# Design review: a helical minibinder for the repressor RspR

The starting design is a 92-residue minibinder that lays two helices against RspR, an HTH-type transcriptional repressor from Actinomycetes. All structures and binding outcomes here come from computer prediction, and none has been measured.

Target sequence: MADPGTQPTARADVTAHIRTAILNGEFAPHQRLIEADLTDQFGASRAAVRTALLTLSGEGLIERLPNRGARVRAISVEEAVEIVEVRVRLESLVARKAAEAVTDEEAAELEELRERIQSAVAASDLGTYAATHQELDRTVRRISRHATATQLLERLQAQSARHQFRLGFLPGRAATSAPEHIAIIDAIIARDPDAAEAATRAHLEGVLTLLRTLG

Starting binder: MSDEESEEEEEEQEEAEDEIEKQLKKLKKMVRELLEITGNKQIKKFLMNMINTHYEKVAESDFNEEAQKETKEKMKQVEKLIKKYKKQAEEQ

Modelled complex:
């Protein structure tokens, strides 16, 4: 029996389902995406899967393979650096806007996230830390109320997510990055747009420095 | 170097890729089972990305023998971690 809790509500966009699966790590970089497997997994026709793979190829998330469907595209370190250079500007804008727009209720949400970051690092719980970091990113973008930047950042972050994970796996990285995230949170709660922008820029410039060591 | 030697290397690389992908799929199934027990989607995502990092490294090496051995060992370590979490979650 199919799992009723995960049954697709629509077959209108198998492209979105495959894109989401790539973003969630269901498919590794370089992993082959076999058409027959995808039709079974997503309950879609072979034609719909082929169309989805063409679309995802045009988005730079996969590359086509002769006679075998596709392979998840790996992003080079050089390309990841370019993506983060753009992210510096967009994330700094988002943080500034969040500091300008934050409500008391939203500030309380940020306080809770701050506490979870501290607890996860203290417990050396890298899984919870990574999950809380992702929740922080979504929360700050929502608070910013900047739909255009949010949409762009979601696409860019998907493309570079693998390299951000690799950085997080470096020894001591969580201990170094947690204060940086807390500085951003504190600036937004304080409603200080200049500080929020500066803290975000400093964090991402540090990410750029570390990312270049992976090459 | 003959065309036959070049074709032999491609076949050996494809076989190594298939073997490691089988292990990859097994681990990802185990992570999904852990999600069903814990309900924690963010921990699932973290574990999936950890597994993917090991696969990415061996794929970038074109599945050379040393990278294959290291990746198989790392994936066994991840498997043990997943089993430990699953046991702990079930005991609560």
């Amino acid at each position: 029996m199919a799992d009723p809790g995960t049954q697709p509500t629509a077959r209108a966009d198998v492209t979105a389902h495959i894109r989401t699966a790539i973003l969630n790590g269901e498919f590794a970089p370089h992993q082959r995406l076999i058409e027959a497997d995808l039709t079974d997994q997503f309950g879609a026709s072979r034609a719909a899967v082929r169309t989805a793979l063409l679309t995802l190829s045009g988005e730079g998330l996969i590359e086509r393979l002769p006679n075998r469907g596709a392979r998840v595209r790996a992003i080079s370190v050089e390309e990841a650096v370019e993506i983060v250079e753009v992210r510096v500007r967009l994330e700094s804008l988002v943080a500034r806007k969040a500091a300008e727009a934050v409500t008391d209720e939203e500030a309380a949400e940020l306080e809770e996230l701050r506490e979870r970051i501290q607890s996860a690092v203290a417990a050396s719980d890298l899984g919870t830390y990574a999950a809380t970091h992702q929740e922080l990113d979504r929360t700050v973008r929502r608070i910013s109320r900047h739909a255009t930047a949010t949409q762009l950042l979601e696409r860019l972050q998907a493309q570079s997510a693998r390299h951000q994970f690799r950085l997080g796996f470096l020894p001591g990285r969580a201990a170094t990055s947690a204060p940086e995230h807390i500085a951003i949170i504190d600036a937004i709660i304080a409603r200080d747009p200049d500080a929020a922008e500066a803290a975000t820029r400093a964090h991402l410039e540090g990410v750029l420095t570390l990312l270049r060591t992976l090459g | 170097m003959s065309d036959e030697e070049s074709e032999e290397e491609e076949e050996e690389q494809e076989e190594a890729e298939d073997e490691i992908e089988k292990q990859l799929k097994k681990l990802k199934k185990m992570v999904r089972e852990l999600l069903e027990i814990t309900g924690n989607k963010q921990i699932k995502k973290f574990l999936m990305n950890m597994i993917n990092t090991h696969y990415e490294k061996v794929a970038e090496s074109d599945f050379n023998e040393e990278a294959q051995k290291e990746t198989k060992e790392k994936m066994k370590q991840v498997e043990k971690l997943i089993k430990k979490y699953k046991k702990q979650a079930e005991e609560q």

Binder helix 1 sets acidic side chains against target R32 and anchors K28 on the target loop at G25 and E26. Helix 2 follows that loop to target H30 and also meets target R162, F165 and F169. Each variant is built on and compared with the reference, the best design so far.

## K45R

Binder K45, on helix 2, rests against target Q134. The predicted outcome of K45R is a large loss of affinity. The variant has no reliable pose, so contacts cannot explain the result. The charge is unchanged, which suggests that arginine's bulkier tip fits poorly.

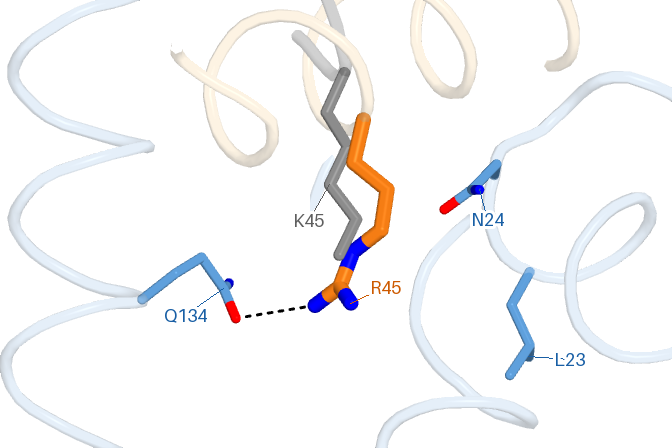
K45R near target L23, N24 and Q134, with the old side chain in gray, the new one in orange and target residues in blue. The close-ups each come from a single predicted structure, whose polar contacts are dashed; some don't hold up in repeat predictions, and the text doesn't count them.

## E17W + K45L + N52D

Binder E17 forms salt bridges with target R32 and R71, and K45 touches target Q134. Binder N52 hydrogen-bonds to the backbone of target G25 and lies against target A28. With these edits, severe impairment of binding is predicted, and no pose is trustworthy. Aspartate cannot donate a hydrogen bond as asparagine does, but any of the edits could be responsible.

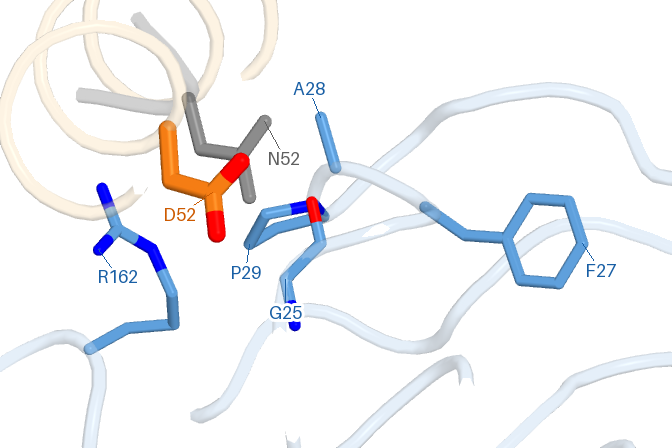
N52D beside target G25, A28 and P29, with the variant laid onto the earlier design's pose.

## N52H

This edit changes only the binder asparagine that contacts target G25 and A28. N52H makes predicted binding weaker, and the complex cannot be modelled with confidence. Histidine can donate a hydrogen bond, but its ring may not reproduce the small amide's fit against the loop.

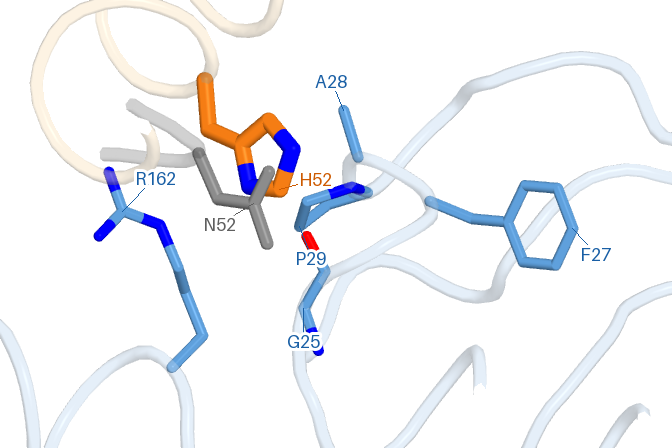
N52H among target G25, F27, A28, P29 and R162.

## M48Y + N49H + E60H

On binder helix 2, M48 touches target G25, N49 hydrogen-bonds to target R162 and meets F165, and E60 lies against target H30. With these edits in place, the binder is predicted to roughly match the reference, and they are not kept.

Y48 adds a hydrogen bond to target E26, H49 shifts to target R166 and F169, and H60 makes no lasting contact. Gains and losses may cancel.

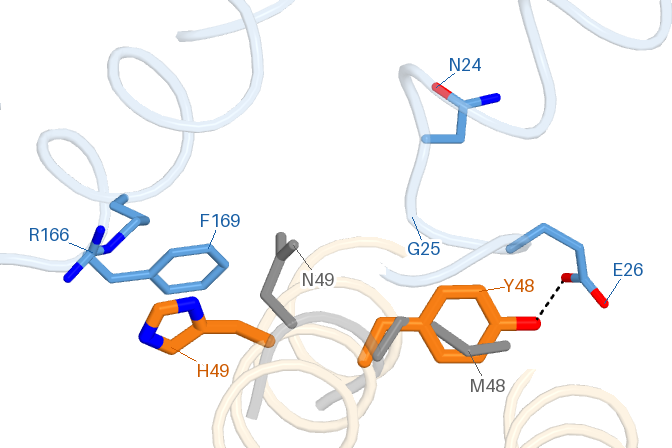
M48Y and N49H near target G25, E26, R166 and F169, with the old binder laid onto the new pose.

## N52W

Tryptophan replaces binder N52, the hydrogen-bond partner of the target G25 backbone. The predicted outcome is a large loss of affinity, with no dependable pose. Taken with N52D and N52H, this suggests that the site needs both asparagine's small size and its neutral amide.

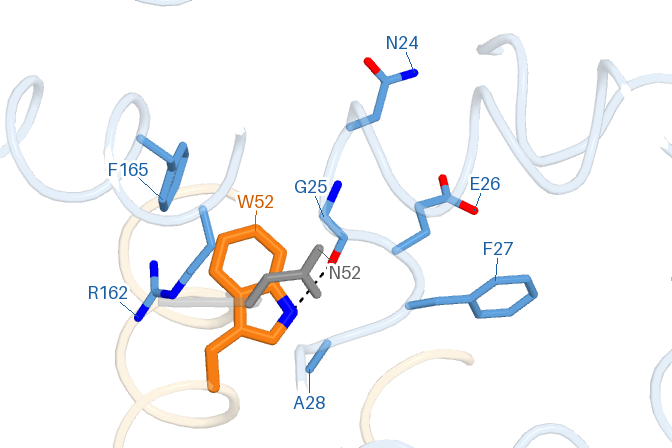
N52W beside target residues N24 through A28, R162 and F165.

## E17D + E21M + K28N

On binder helix 1, E17 pairs with target R32 and R71, and E21 with target R32. Binder K28 hydrogen-bonds to target Q31 and to the backbone of target G25 and E26. What follows from these edits is a severe predicted impairment, and the binder's placement becomes uncertain. Asparagine may be too short to reach the loop as lysine does, though the edits cannot be separated.

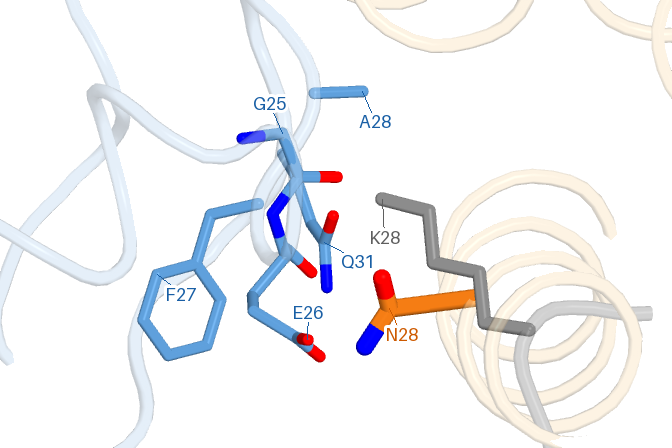
K28N near target G25, E26 and Q31, with the variant laid onto the earlier design's pose.

## Y55E

The ring of binder Y55, on helix 2, lies across target A28, H30 and Q31. Y55E makes predicted binding much weaker and leaves no credible pose. Glutamate probably fails to replace that broad, flat surface, and may bury a charge as well.

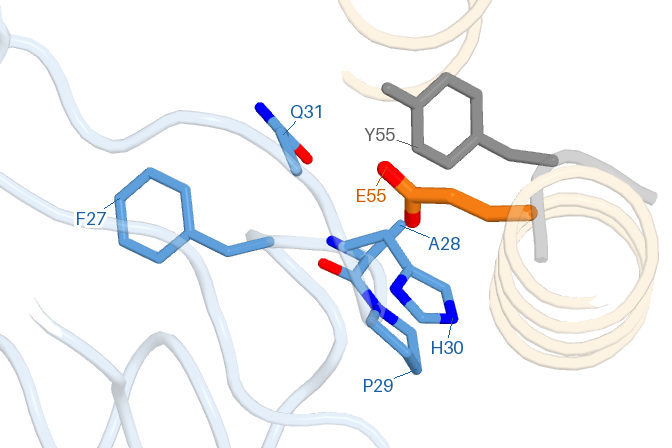
Y55E near target A28, H30 and Q31, with the variant laid onto the earlier design's pose.

## E17Y + Y55F

Binder E17 pairs with target R32 and R71, while Y55 covers target A28, H30 and Q31. With both edits in place, the binder is predicted to outperform the reference, and this variant becomes the new one.

Y17 lies against target R32 and hydrogen-bonds to its backbone. F55 keeps the tyrosine's partners, so the hydroxyl appears unnecessary. Salt bridges from binder E21 to target R32 and from binder K25 to target D37 also disappear. Ring packing may be worth more than those ion pairs, but neither edit is tested alone.

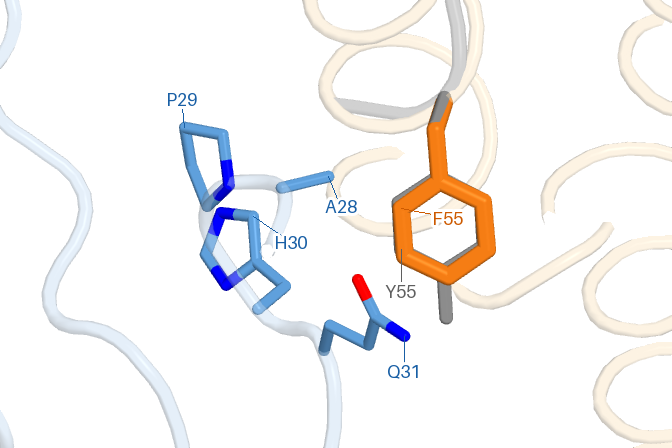
Y55F against target A28, P29, H30 and Q31, with the old binder laid onto the new pose.

## Q42Y + T53D + E56Q

In the new reference, binder Q42 touches target G127 and T53 hydrogen-bonds to target R162. Binder E56 pairs with that same arginine and contacts target P29 and H30. For this set, the predicted outcome is a gain of affinity, and all three edits carry forward.

Y42 spreads over target L126, G127 and F169, a largely nonpolar patch that suits a ring. D53 takes over the salt bridge to target R162, while Q56 hydrogen-bonds to it and stays against P29. The added packing, the relocated charge or both could account for the gain.

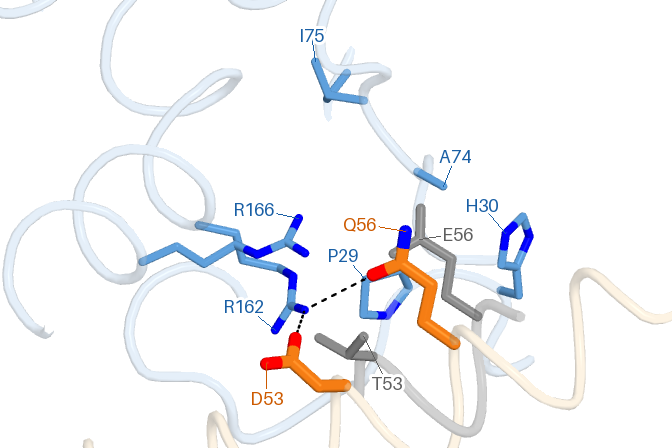
E56Q and T53D near target P29, H30, R162 and R166.

## N49E

Binder N49 hydrogen-bonds to target R162. Changing it to glutamate is predicted to enhance binding, and the variant becomes the reference.

E49 forms a salt bridge with target R162 and lies along both R162 and F165. Binder Y42 now reaches target F165 too, and K45 hydrogen-bonds to the backbone of target L23. Glutamate likely suits a site that offers both a positive charge and a ring to pack against.

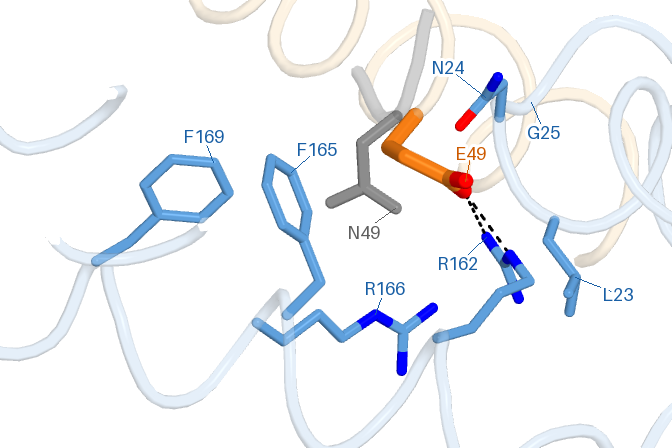
N49E near target L23, R162, F165 and R166.

## Y42L + K45N + E49I

Binder Y42 covers target L126, G127, F165 and F169. Binder K45 bonds to the target L23 backbone and touches F165, and E49 pairs with target R162. Together, the edits make predicted binding weaker.

L42 keeps only target L126 and F169, N45 loses the backbone bond, and I49 gives up the salt bridge to sit against target F165, R166 and F169. Binder E21 also loses a hydrogen bond to target Q31, and K44 a salt bridge to target E26. Aliphatic packing apparently does not repay these combined losses.

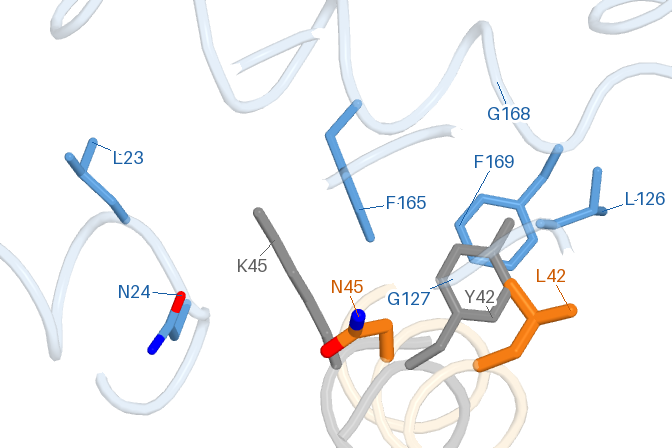
Y42L and K45N near target L23, L126, G127, F165 and F169.

## E10R

Binder E10, early in helix 1, forms a salt bridge with target R68. With E10R in place, predicted binding about matches the reference, which stays unchanged. R10 finds no stable partner, so this peripheral ion pair probably contributes little.

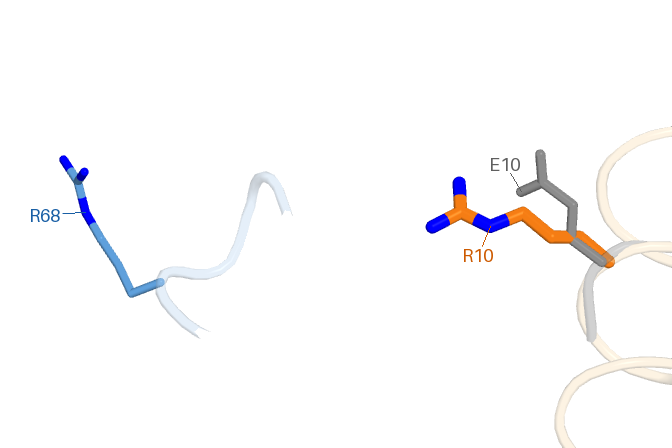
E10R near target R68.

## E21F

Binder E21 hydrogen-bonds to target Q31. The predicted outcome of E21F is a loss of affinity. F21 still touches target Q31 but cannot make that bond. Binder K28 loses its packing against target E26, while Q56 gains contact with target H30. A polar partner seems to serve Q31 better than this ring does.

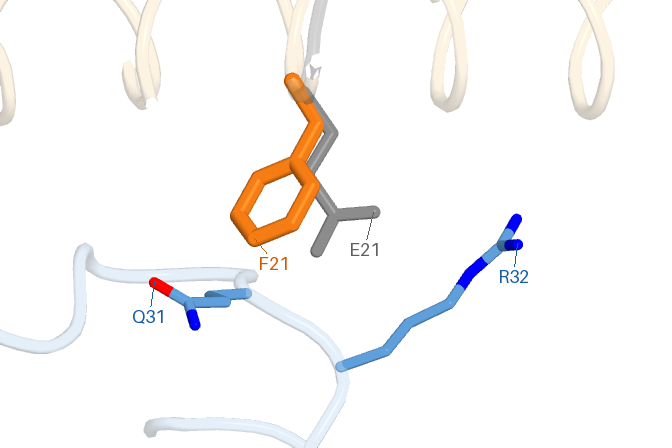
E21F beside target Q31 and R32.

## K28E + F55M

Binder K28 grips the backbone of target G25 and E26, and F55 covers target A28, H30 and Q31. Severe impairment is predicted for the pair, with no reliable pose. Glutamate cannot donate lysine's hydrogen bonds and may repel target E26, while methionine lacks a flat ring. Either change could be the cause.

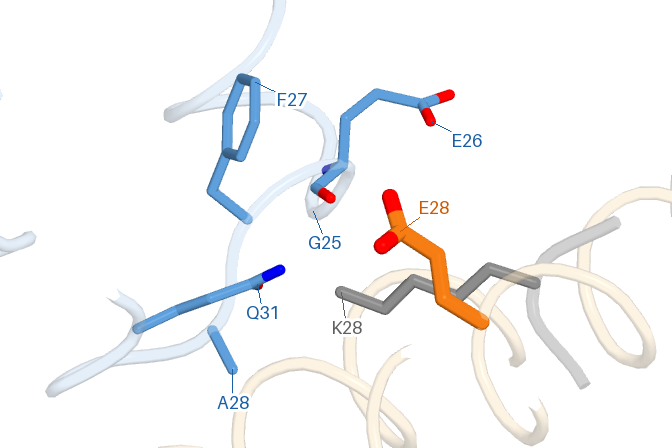
K28E near target G25, E26 and Q31, with the variant laid onto the earlier design's pose.

## E49Q

Binder E49 lies along target R162 and F165 and forms a salt bridge with the arginine. E49Q makes predicted binding weaker. Q49 keeps the packing but loses the salt bridge, and binder K45 releases the target L23 backbone. Since the two side chains are nearly the same shape, charge is the likely source of glutamate's advantage.

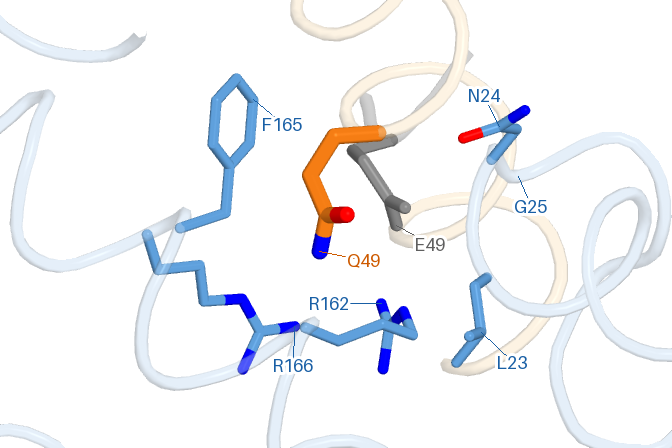
E49Q near target L23, R162, F165 and R166.

## The final design

The best design overall carries E17Y + Q42Y + N49E + T53D + Y55F + E56Q. It is predicted to bind far better than the start, with a confidently modelled interface.

Final binder: MSDEESEEEEEEQEEAYDEIEKQLKKLKKMVRELLEITGNKYIKKFLMEMINDHFQKVAESDFNEEAQKETKEKMKQVEKLIKKYKKQAEEQ

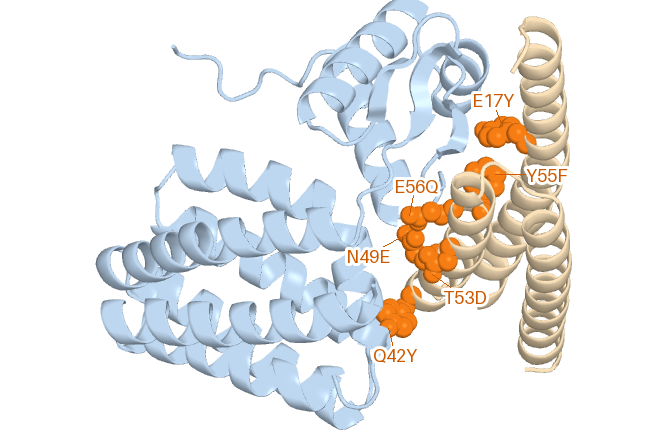
The whole final complex, with the target in pale blue, the binder in pale orange and the side chains that differ from the start as orange spheres.

## What this target wants

The predictions favor acidic side chains facing target R162. The evidence is clearest for glutamate at binder position 49. Aspartate at 53, which also pairs with target R166 in the final design, and glutamine at 56 are supported only within a group of edits.

They also favor aromatic rings at binder position 55 over target A28, H30 and Q31, at 42 over target L126, F165 and F169, and at 17 against target R32. The rings at 17 and 42 likewise arrive with other edits.

Along the target's L23 to Q31 stretch, the predictions favor keeping the binder's hydrogen-bonding side chains: N52, E21, K45 and probably K28. They argue against bulky rings at 52, phenylalanine at 21, arginine at 45, glutamate at 55 and removing the charge at 49. Binder position 10 appears to tolerate even a charge reversal.